User: Which surface does this antibody Fv cover on its target, a metallopeptidase family protein from Bacillota?

Target: MMLSIERVNQLLDEAVEDYPPQLLRQLTGGIVLLEDTVPDPDAGAEVYVLGEYCWDGLGRYIRLYYGSFAAVLSQEPEEVWAEELRRTLRHELTHHVEGLAGERSLERRDARQLEAFRSAGAYPPGGAGEEA

Starting design: VH: DVQLQESGPSLVKPSQTLSLTCSVTGDSDDGDVWSWIRKFPGNRLEYMGYVDDLGFTFYNPSLKSRISITRDTSKNQYYLDLNSVTTEDTATYYCANIPRGYWGQGTLVTVSA VL: DIVLTQSPATLSVTPGNSVSLSCRASQSVRSDLHWYQQKSHESPRLLIKYASRRLSGIPSRFRGRGRGTRFRLSINSVETEDFGMYFCQQTNYSDVTFGGGTKLEIK

This is the structural model for those sequences.
Amino acid sequence: MMLSIERVNQLLDEAVEDYPPQLLRQLTGGIVLLEDTVPDPDAGAEVYVLGEYCWDGLGRYIRLYYGSFAAVLSQEPEEVWAEELRRTLRHELTHHVEGLAGERSLERRDARQLEAFRSAGAYPPGGAGEEA
Amino acid sequence: DVQLQESGPSLVKPSQTLSLTCSVTGDSDDGDVWSWIRKFPGNRLEYMGYVDDLGFTFYNPSLKSRISITRDTSKNQYYLDLNSVTTEDTATYYCANIPRGYWGQGTLVTVSA
Amino acid sequence: DIVLTQSPATLSVTPGNSVSLSCRASQSVRSDLHWYQQKSHESPRLLIKYASRRLSGIPSRFRGRGRGTRFRLSINSVETEDFGMYFCQQTNYSDVTFGGGTKLEIK
């Protein structure tokens, strides 16, 4: 069953209610549900990135990719969509907690490094990636 | 309630270093990020870079050889240094916490001989 | 470099009417396109992030849409406080860039 992005947003709002407000207050950029479908750059075909923890000039935030959820879950009942959203959100919130403690996940570093490489043609010298 | 204020010289000579301070008053939280943005004559904006709550920085590649953004958390102050300025660096400079919507009023810096 | 082209450069409107501002990217920026407002004698502020997400406190008359290379900012029933400059910004690439801006002015 294909859920609309509006319905997925509603399920996401419900999932967020499971968390104490103090955990979320430091997620300054919030949680955004984007229409994009994001293939995993390091995996074979039809492997998709469902979510990503980021920190940059827009703060600390979680990106969730509706197109990726749709690509993976289009044949699943709504309760499976809700379950996967909760699982994905929990995974990214774990990165948020680690990030607040000064730790960095390998997945976030890899995404940022790939983005910098793609934009610049090479990884920028000095202060790039984890330190930037 | 958080307030930001830019301070520093309004006139800098070419080849010198432009140094600005962003002073932050009020309560801030972990997870904050502090950006510098400038607006050129003719209404063109440029994102310069940021420093976050753990001291990590990002510099726009167009500026990275000339720019430094640093902080003193004991004073709640954030600093912009831009080396080797030219008249093309004449702009209004802003510090901001963009995701929370906090901006300084901006300070005009003119680079002139 | 990723060039963002905003059109029109100036848009004159009578308050109460609706407008739409365009931002076109020289290559795909996915959904990583944001809209800023700067009124006369004020600092810029972020209105909309990731093409369509309004920040807290931004009136619902502001709506963003788009993906890839073509983006629009709509203002339904323009109010007098809406006049000023509007800029798009992309953050998909490390060379973060702004568009040249659209001036929204009273007709």

Reply: It covers the strands and loop from Trp55 to Arg63, plus parts of the stretch from Arg25 to Asp36. Binder residues carry HC (heavy chain) or LC (light chain), numbered sequentially along each; unlabelled residues are the target's. All structures and outcomes here come from computation, not experiment.

User: The first step makes HC Asp32→His, LC Asn92→His and LC Ser94→Glu. The old residues only graze Thr28, Arg118 and Ser119, respectively. Is the variant predicted to at least match the start?

Reply: No, it falls short. None of the new residues holds a contact. HC Val33 gains Asp56, but HC Arg100 loses Thr28, which may contribute.

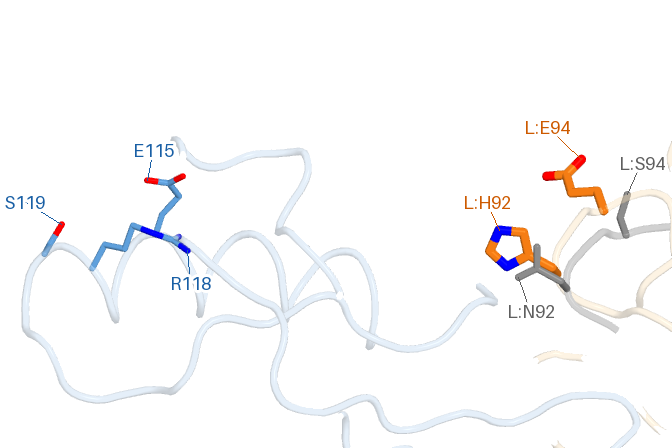
LC Ser94→Glu and LC Asn92→His near Glu115, Arg118 and Ser119, with old side chains gray, new ones orange and target residues blue. In every panel, a dashed line is a polar contact in that particular model; only those that persist from model to model count as bonds in the text.

User: Back at the start, HC Gly31 has a backbone hydrogen bond to Thr28, HC Ile98 brushes Gly57 and Leu58, and LC Asn92 grazes Arg118. Estimate how HC Gly31→Pro, HC Ile98→Leu and LC Asn92→Arg affect binding.

Reply: They improve predicted binding and are carried forward. In a shifted pose, HC Pro31 nestles against Gln26, Arg60 and Leu100, while HC Leu98 and LC Thr91 meet Leu58. LC Arg92 holds no contact. Added nonpolar packing plausibly outweighs HC Arg100 releasing Arg25 and Thr28, though no swap earns individual credit.

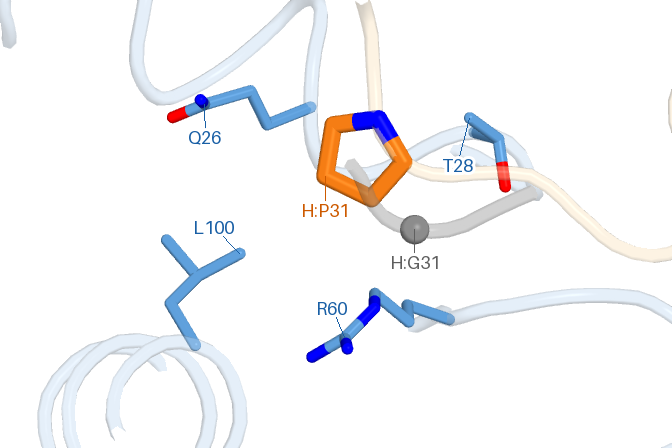
HC Gly31→Pro beside Gln26, Thr28, Arg60 and Leu100.

User: LC Arg53 hydrogen-bonds to the Leu33 backbone. Does LC Arg53→Val reduce predicted affinity?

Reply: Yes, it does, so arginine stays. Valine makes no lasting contact, probably because its short, nonpolar side chain cannot supply that bond.

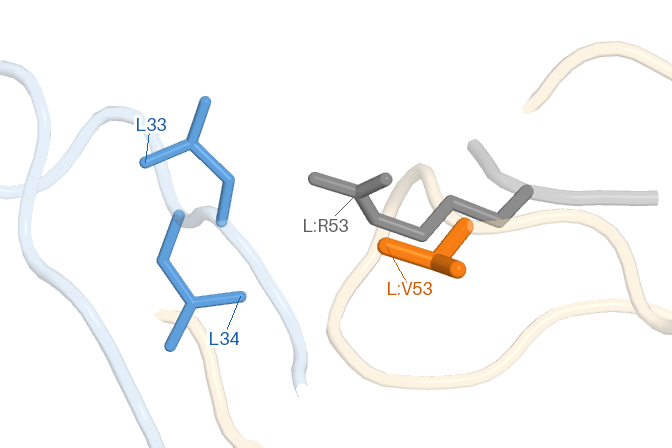
LC Arg53→Val beside Leu33 and Leu34.

User: HC Gly101 has no stable target contact. After HC Gly101→Gln, does modelled binding go down?

Reply: No, it goes up, and the swap is kept. Glutamine holds no contact either, so the effect looks indirect: HC Pro99 takes over Gly59 from HC Val33, and LC Arg67 gains a salt bridge with Glu35.

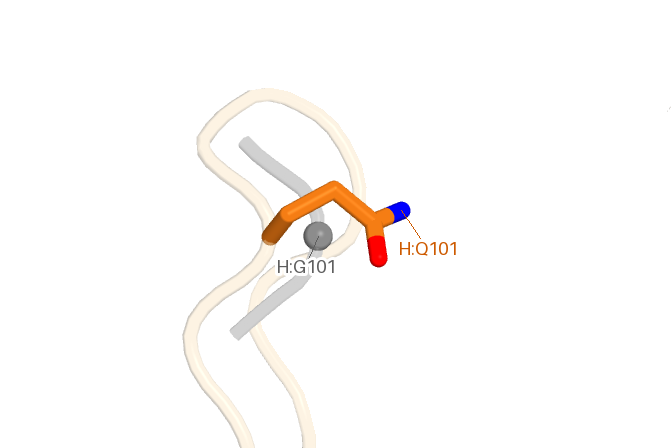
HC Gly101→Gln, with no target residue close enough to draw.

User: LC Thr91 rests against Leu58. Is LC Thr91→Pro a predicted gain in affinity?

Reply: No, it is a predicted loss. Proline still meets Leu58, but the pose moves and brings HC Asp53 near Glu103. Repulsion between those acids may outweigh a new salt bridge from LC Arg67 to Asp36.

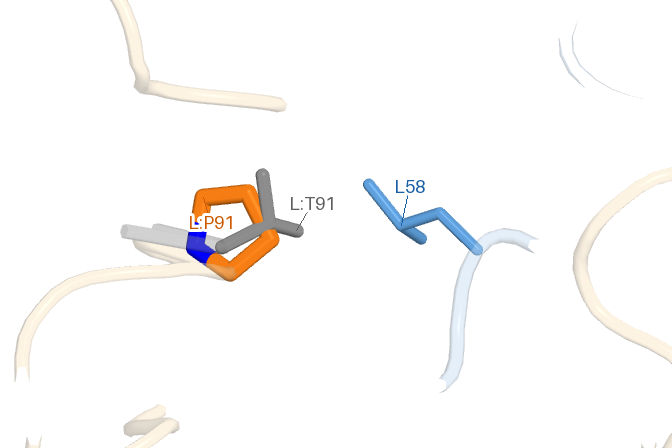
LC Thr91→Pro beside Leu58.

User: HC Asp53 forms a salt bridge with Arg60, and LC Asp32 with Arg63. With HC Asp53→Gly and LC Asp32→Pro, is the variant expected to at least match the best design so far?

Reply: No, it falls far short. The binder shifts, with glycine skimming Glu103 and proline lying against Arg63. Losing both charge pairs is the likely cost, despite new packing by HC Leu54 and HC Phe56.

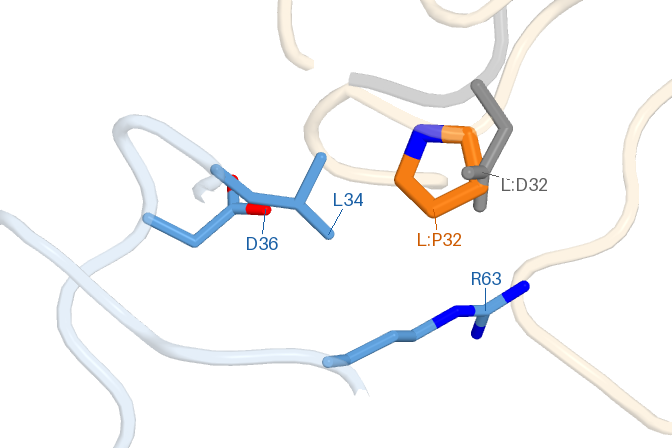
LC Asp32→Pro beside Leu34, Asp36 and Arg63.

User: HC Tyr50 lies against Asp56 and Gly57. What is the estimate for HC Tyr50→Asn?

Reply: It impairs predicted binding. Asparagine hardly reaches Gly57, the pose changes, and HC Leu98 loses Leu58. The broad ring probably helps seat this target loop.

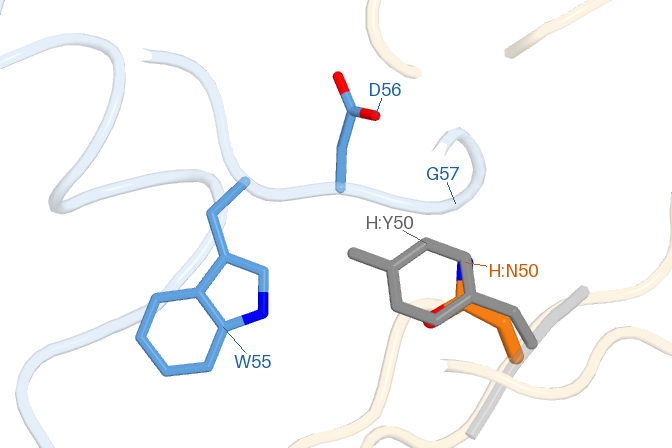
HC Tyr50→Asn beside Trp55, Asp56 and Gly57.

User: LC Arg53 bonds to the Leu33 backbone, while LC Val96 has no regular partner. Do LC Arg53→Gln and LC Val96→Phe reduce computed affinity?

Reply: No, they raise it, making this the best design so far. Glutamine preserves the hydrogen bond, phenylalanine covers Gly57 and Leu58, and HC Pro31 picks up Arg60 again. The ring may fill space that valine leaves empty, but the two swaps are not tested separately.

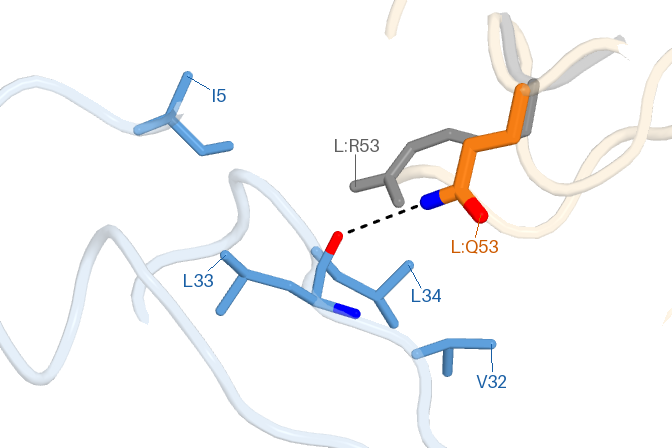
LC Arg53→Gln beside Val32, Leu33 and Leu34.

User: HC Leu54 touches Trp55, HC Thr57 has no firm contact, and LC Tyr50 covers Val32 and Leu34. After HC Leu54→Ile, HC Thr57→Val and LC Tyr50→Gln, does predicted binding drop?

Reply: Yes, it drops. Isoleucine and glutamine keep the same partners, valine grazes Gly129, and LC Arg30 loses Val38, while other contacts form. The contacts give no clear explanation, though glutamine may suit the nonpolar patch less than tyrosine.

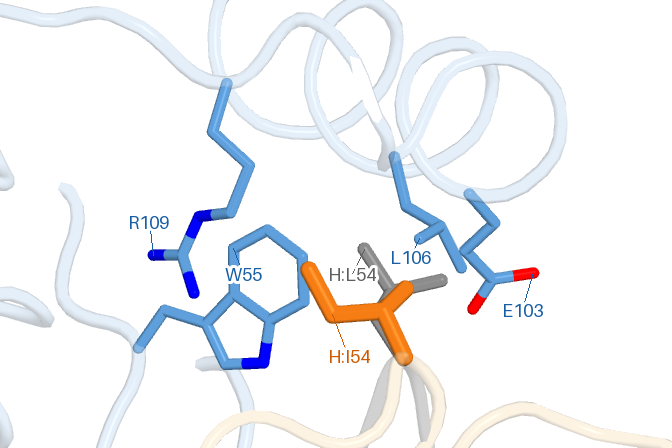
HC Leu54→Ile near Trp55, Glu103 and Leu106, with the old binder laid onto the new pose.

User: HC Asp52 hydrogen-bonds to Trp55, HC Thr57 remains unengaged, and HC Pro99 sits against Thr28 and Leu58. Do HC Asp52→Trp, HC Thr57→Ser and HC Pro99→Gly bring a predicted gain?

Reply: No, computed affinity falls. Tryptophan meets Trp55, Gly59 and Arg60, serine stays unengaged, and glycine only brushes proline's partners. HC Pro31 loses Arg60 and Leu100, and HC Asp53 loses its salt bridge, perhaps because the bulky ring crowds them out.

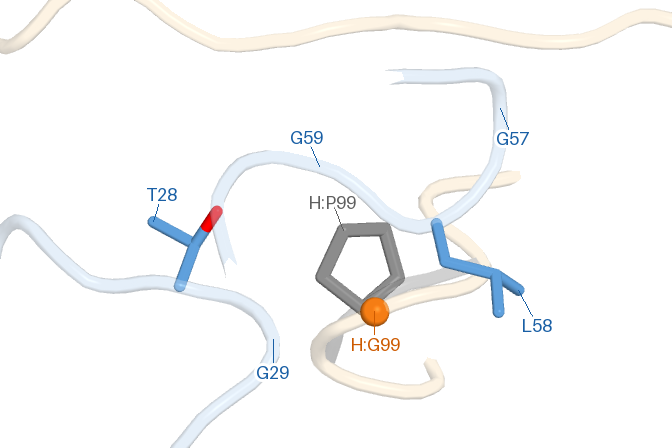
HC Pro99→Gly beside Thr28, Gly57 and Leu58.

User: HC Phe56 now lacks a stable contact, LC Gln53 bonds to Leu33, and LC Phe96 covers Gly57 and Leu58. Are HC Phe56→Gly, LC Gln53→Ile and LC Phe96→Trp predicted to do at least as well as the best design so far?

Reply: Yes, they roughly match it, but are not kept. Glycine stays unengaged, isoleucine loses the hydrogen bond, and tryptophan adds Asp56 to phenylalanine's contacts. Gain and loss may cancel.

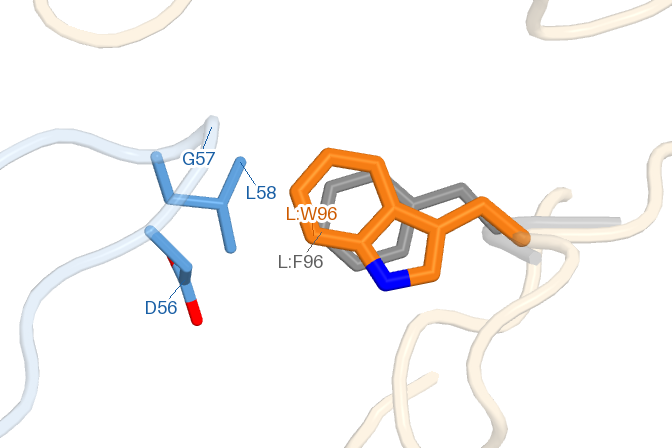
LC Phe96→Trp beside Asp56, Gly57 and Leu58.

User: HC Leu54 leans on Trp55, and HC Phe56 is still unpartnered. Estimate the effect of HC Leu54→Tyr with HC Phe56→Tyr.

Reply: Predicted binding is about the same, and neither is adopted. HC Tyr54 reaches Trp55 and Glu103, HC Tyr56 skims both, and HC Pro31 loses Arg60. This edge seems to tolerate extra bulk without rewarding it.

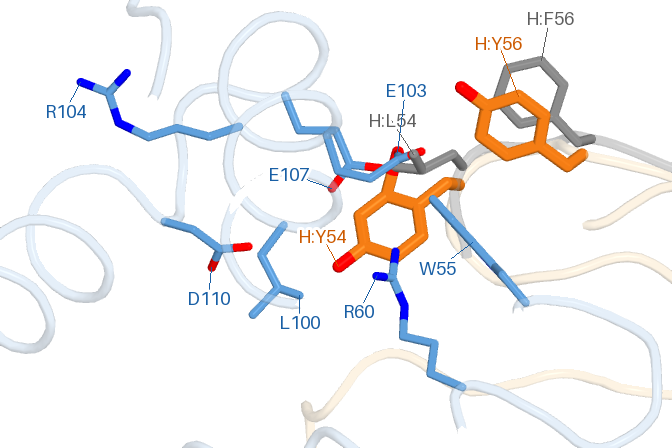
HC Leu54→Tyr and HC Phe56→Tyr near Trp55, Arg60 and Glu103.

User: HC Pro31 touches Gln26, Arg60 and Leu100, HC Gln101 holds no contact, and LC Phe96 covers Gly57 and Leu58. Do HC Pro31→Ala, HC Gln101→Gly and LC Phe96→Leu reduce expected affinity?

Reply: Yes, they reduce it. Alanine merely grazes Thr28, and leucine finds no lasting partner. This step removes two packing sites and undoes the earlier glutamine swap, so all three may contribute.

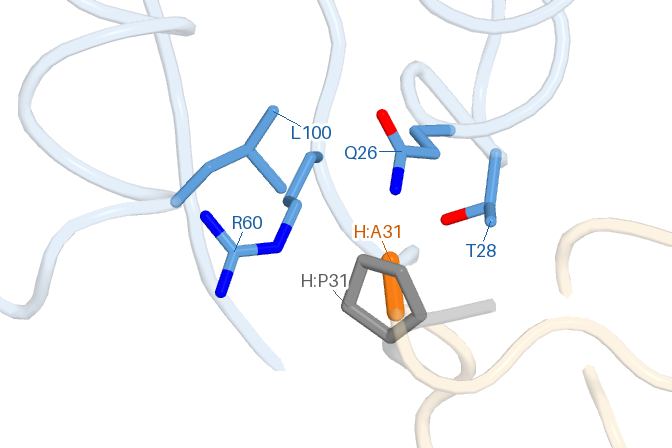
HC Pro31→Ala beside Gln26, Thr28, Arg60 and Leu100.

User: HC Leu54 meets Trp55, LC Tyr50 meets Val32 and Leu34, and LC Phe96 meets Gly57 and Leu58. After HC Leu54→Ala, LC Tyr50→Asp and LC Phe96→Leu, does modelled binding go down?

Reply: Yes, sharply. In a shifted pose, alanine keeps Trp55, aspartate keeps Leu34 and pairs with Arg63 but loses Val32, and leucine scarcely reaches Gly57. LC Gln53 also loses its hydrogen bond. A new salt bridge apparently cannot make up for two missing aromatic rings.

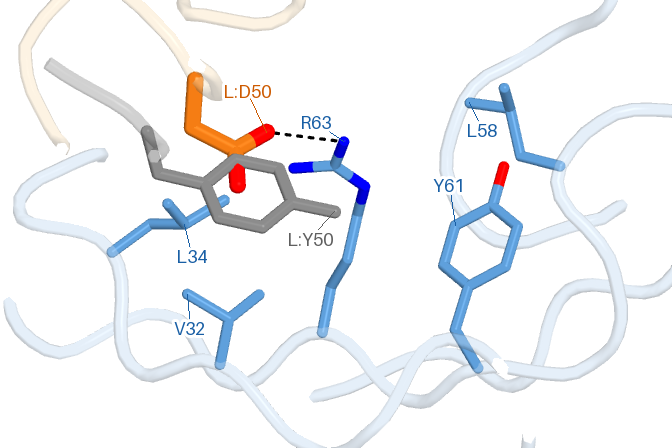
LC Tyr50→Asp beside Val32, Leu34 and Arg63.

User: HC Asp52 bonds to Trp55, HC Leu98 touches Leu58, and LC Asp32 pairs with Arg63. Do HC Asp52→Glu, HC Leu98→Gln and LC Asp32→Tyr increase predicted affinity?

Reply: No, it falls steeply. No reliable pose emerges, so the new contacts are unknown. Disturbing a hydrogen bond, nonpolar packing and a salt bridge together may be too much.

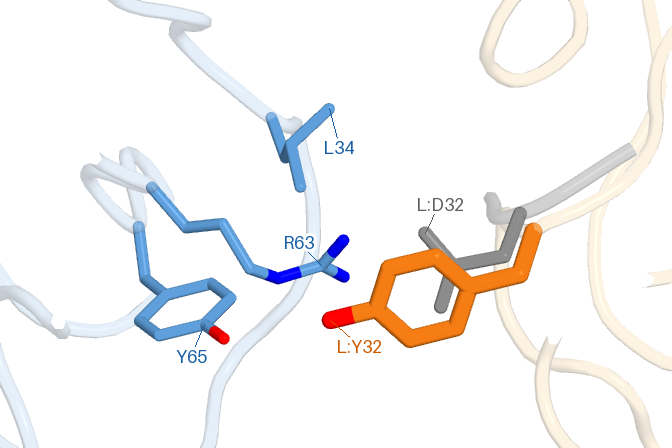
LC Asp32→Tyr near Leu34, Arg63 and Tyr65, with the variant laid onto the earlier design's pose.

User: Which design comes out best overall?

Reply: The one carrying HC Gly31→Pro, HC Ile98→Leu, HC Gly101→Gln, LC Arg53→Gln, LC Asn92→Arg and LC Val96→Phe. Its predicted binding is far better than the start's, with a confidently modelled interface.

Final design: VH: DVQLQESGPSLVKPSQTLSLTCSVTGDSDDPDVWSWIRKFPGNRLEYMGYVDDLGFTFYNPSLKSRISITRDTSKNQYYLDLNSVTTEDTATYYCANLPRQYWGQGTLVTVSA VL: DIVLTQSPATLSVTPGNSVSLSCRASQSVRSDLHWYQQKSHESPRLLIKYASQRLSGIPSRFRGRGRGTRFRLSINSVETEDFGMYFCQQTRYSDFTFGGGTKLEIK

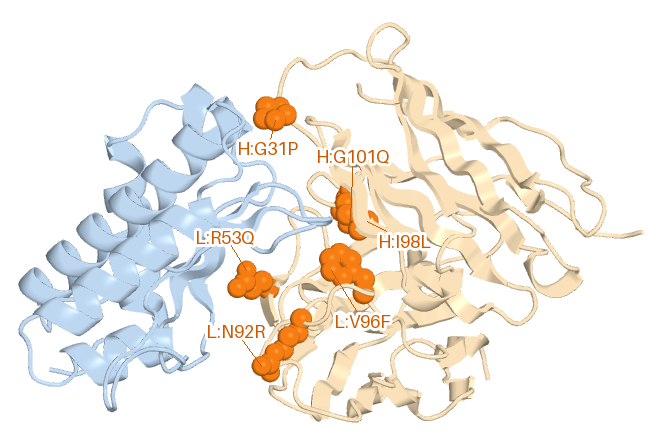
The final complex, with the target pale blue, the binder pale orange and side chains that differ from the start as orange spheres.

User: What does this target want from a binder?

Reply: The predictions favor close packing around Gly57 and Leu58: aromatic rings at HC 50 and LC 96, supported by HC Leu98, HC Pro99 and LC Thr91. On the flanks, they favor HC Pro31 against Gln26 and Leu100, and LC Tyr50 over Val32 and Leu34.

They also favor keeping HC Asp53 and LC Asp32 opposite Arg60 and Arg63, and HC Asp52 bonded to Trp55. A hydrogen-bonding side chain at LC 53 appears useful though not essential, and HC Gln101 seems to help indirectly. HC 54 and HC 56 look more tolerant.

They disfavor trading the contacting rings for smaller side chains, removing the paired acids, or placing proline at LC 91. Many of these preferences rest on combined swaps, so their individual weights remain uncertain.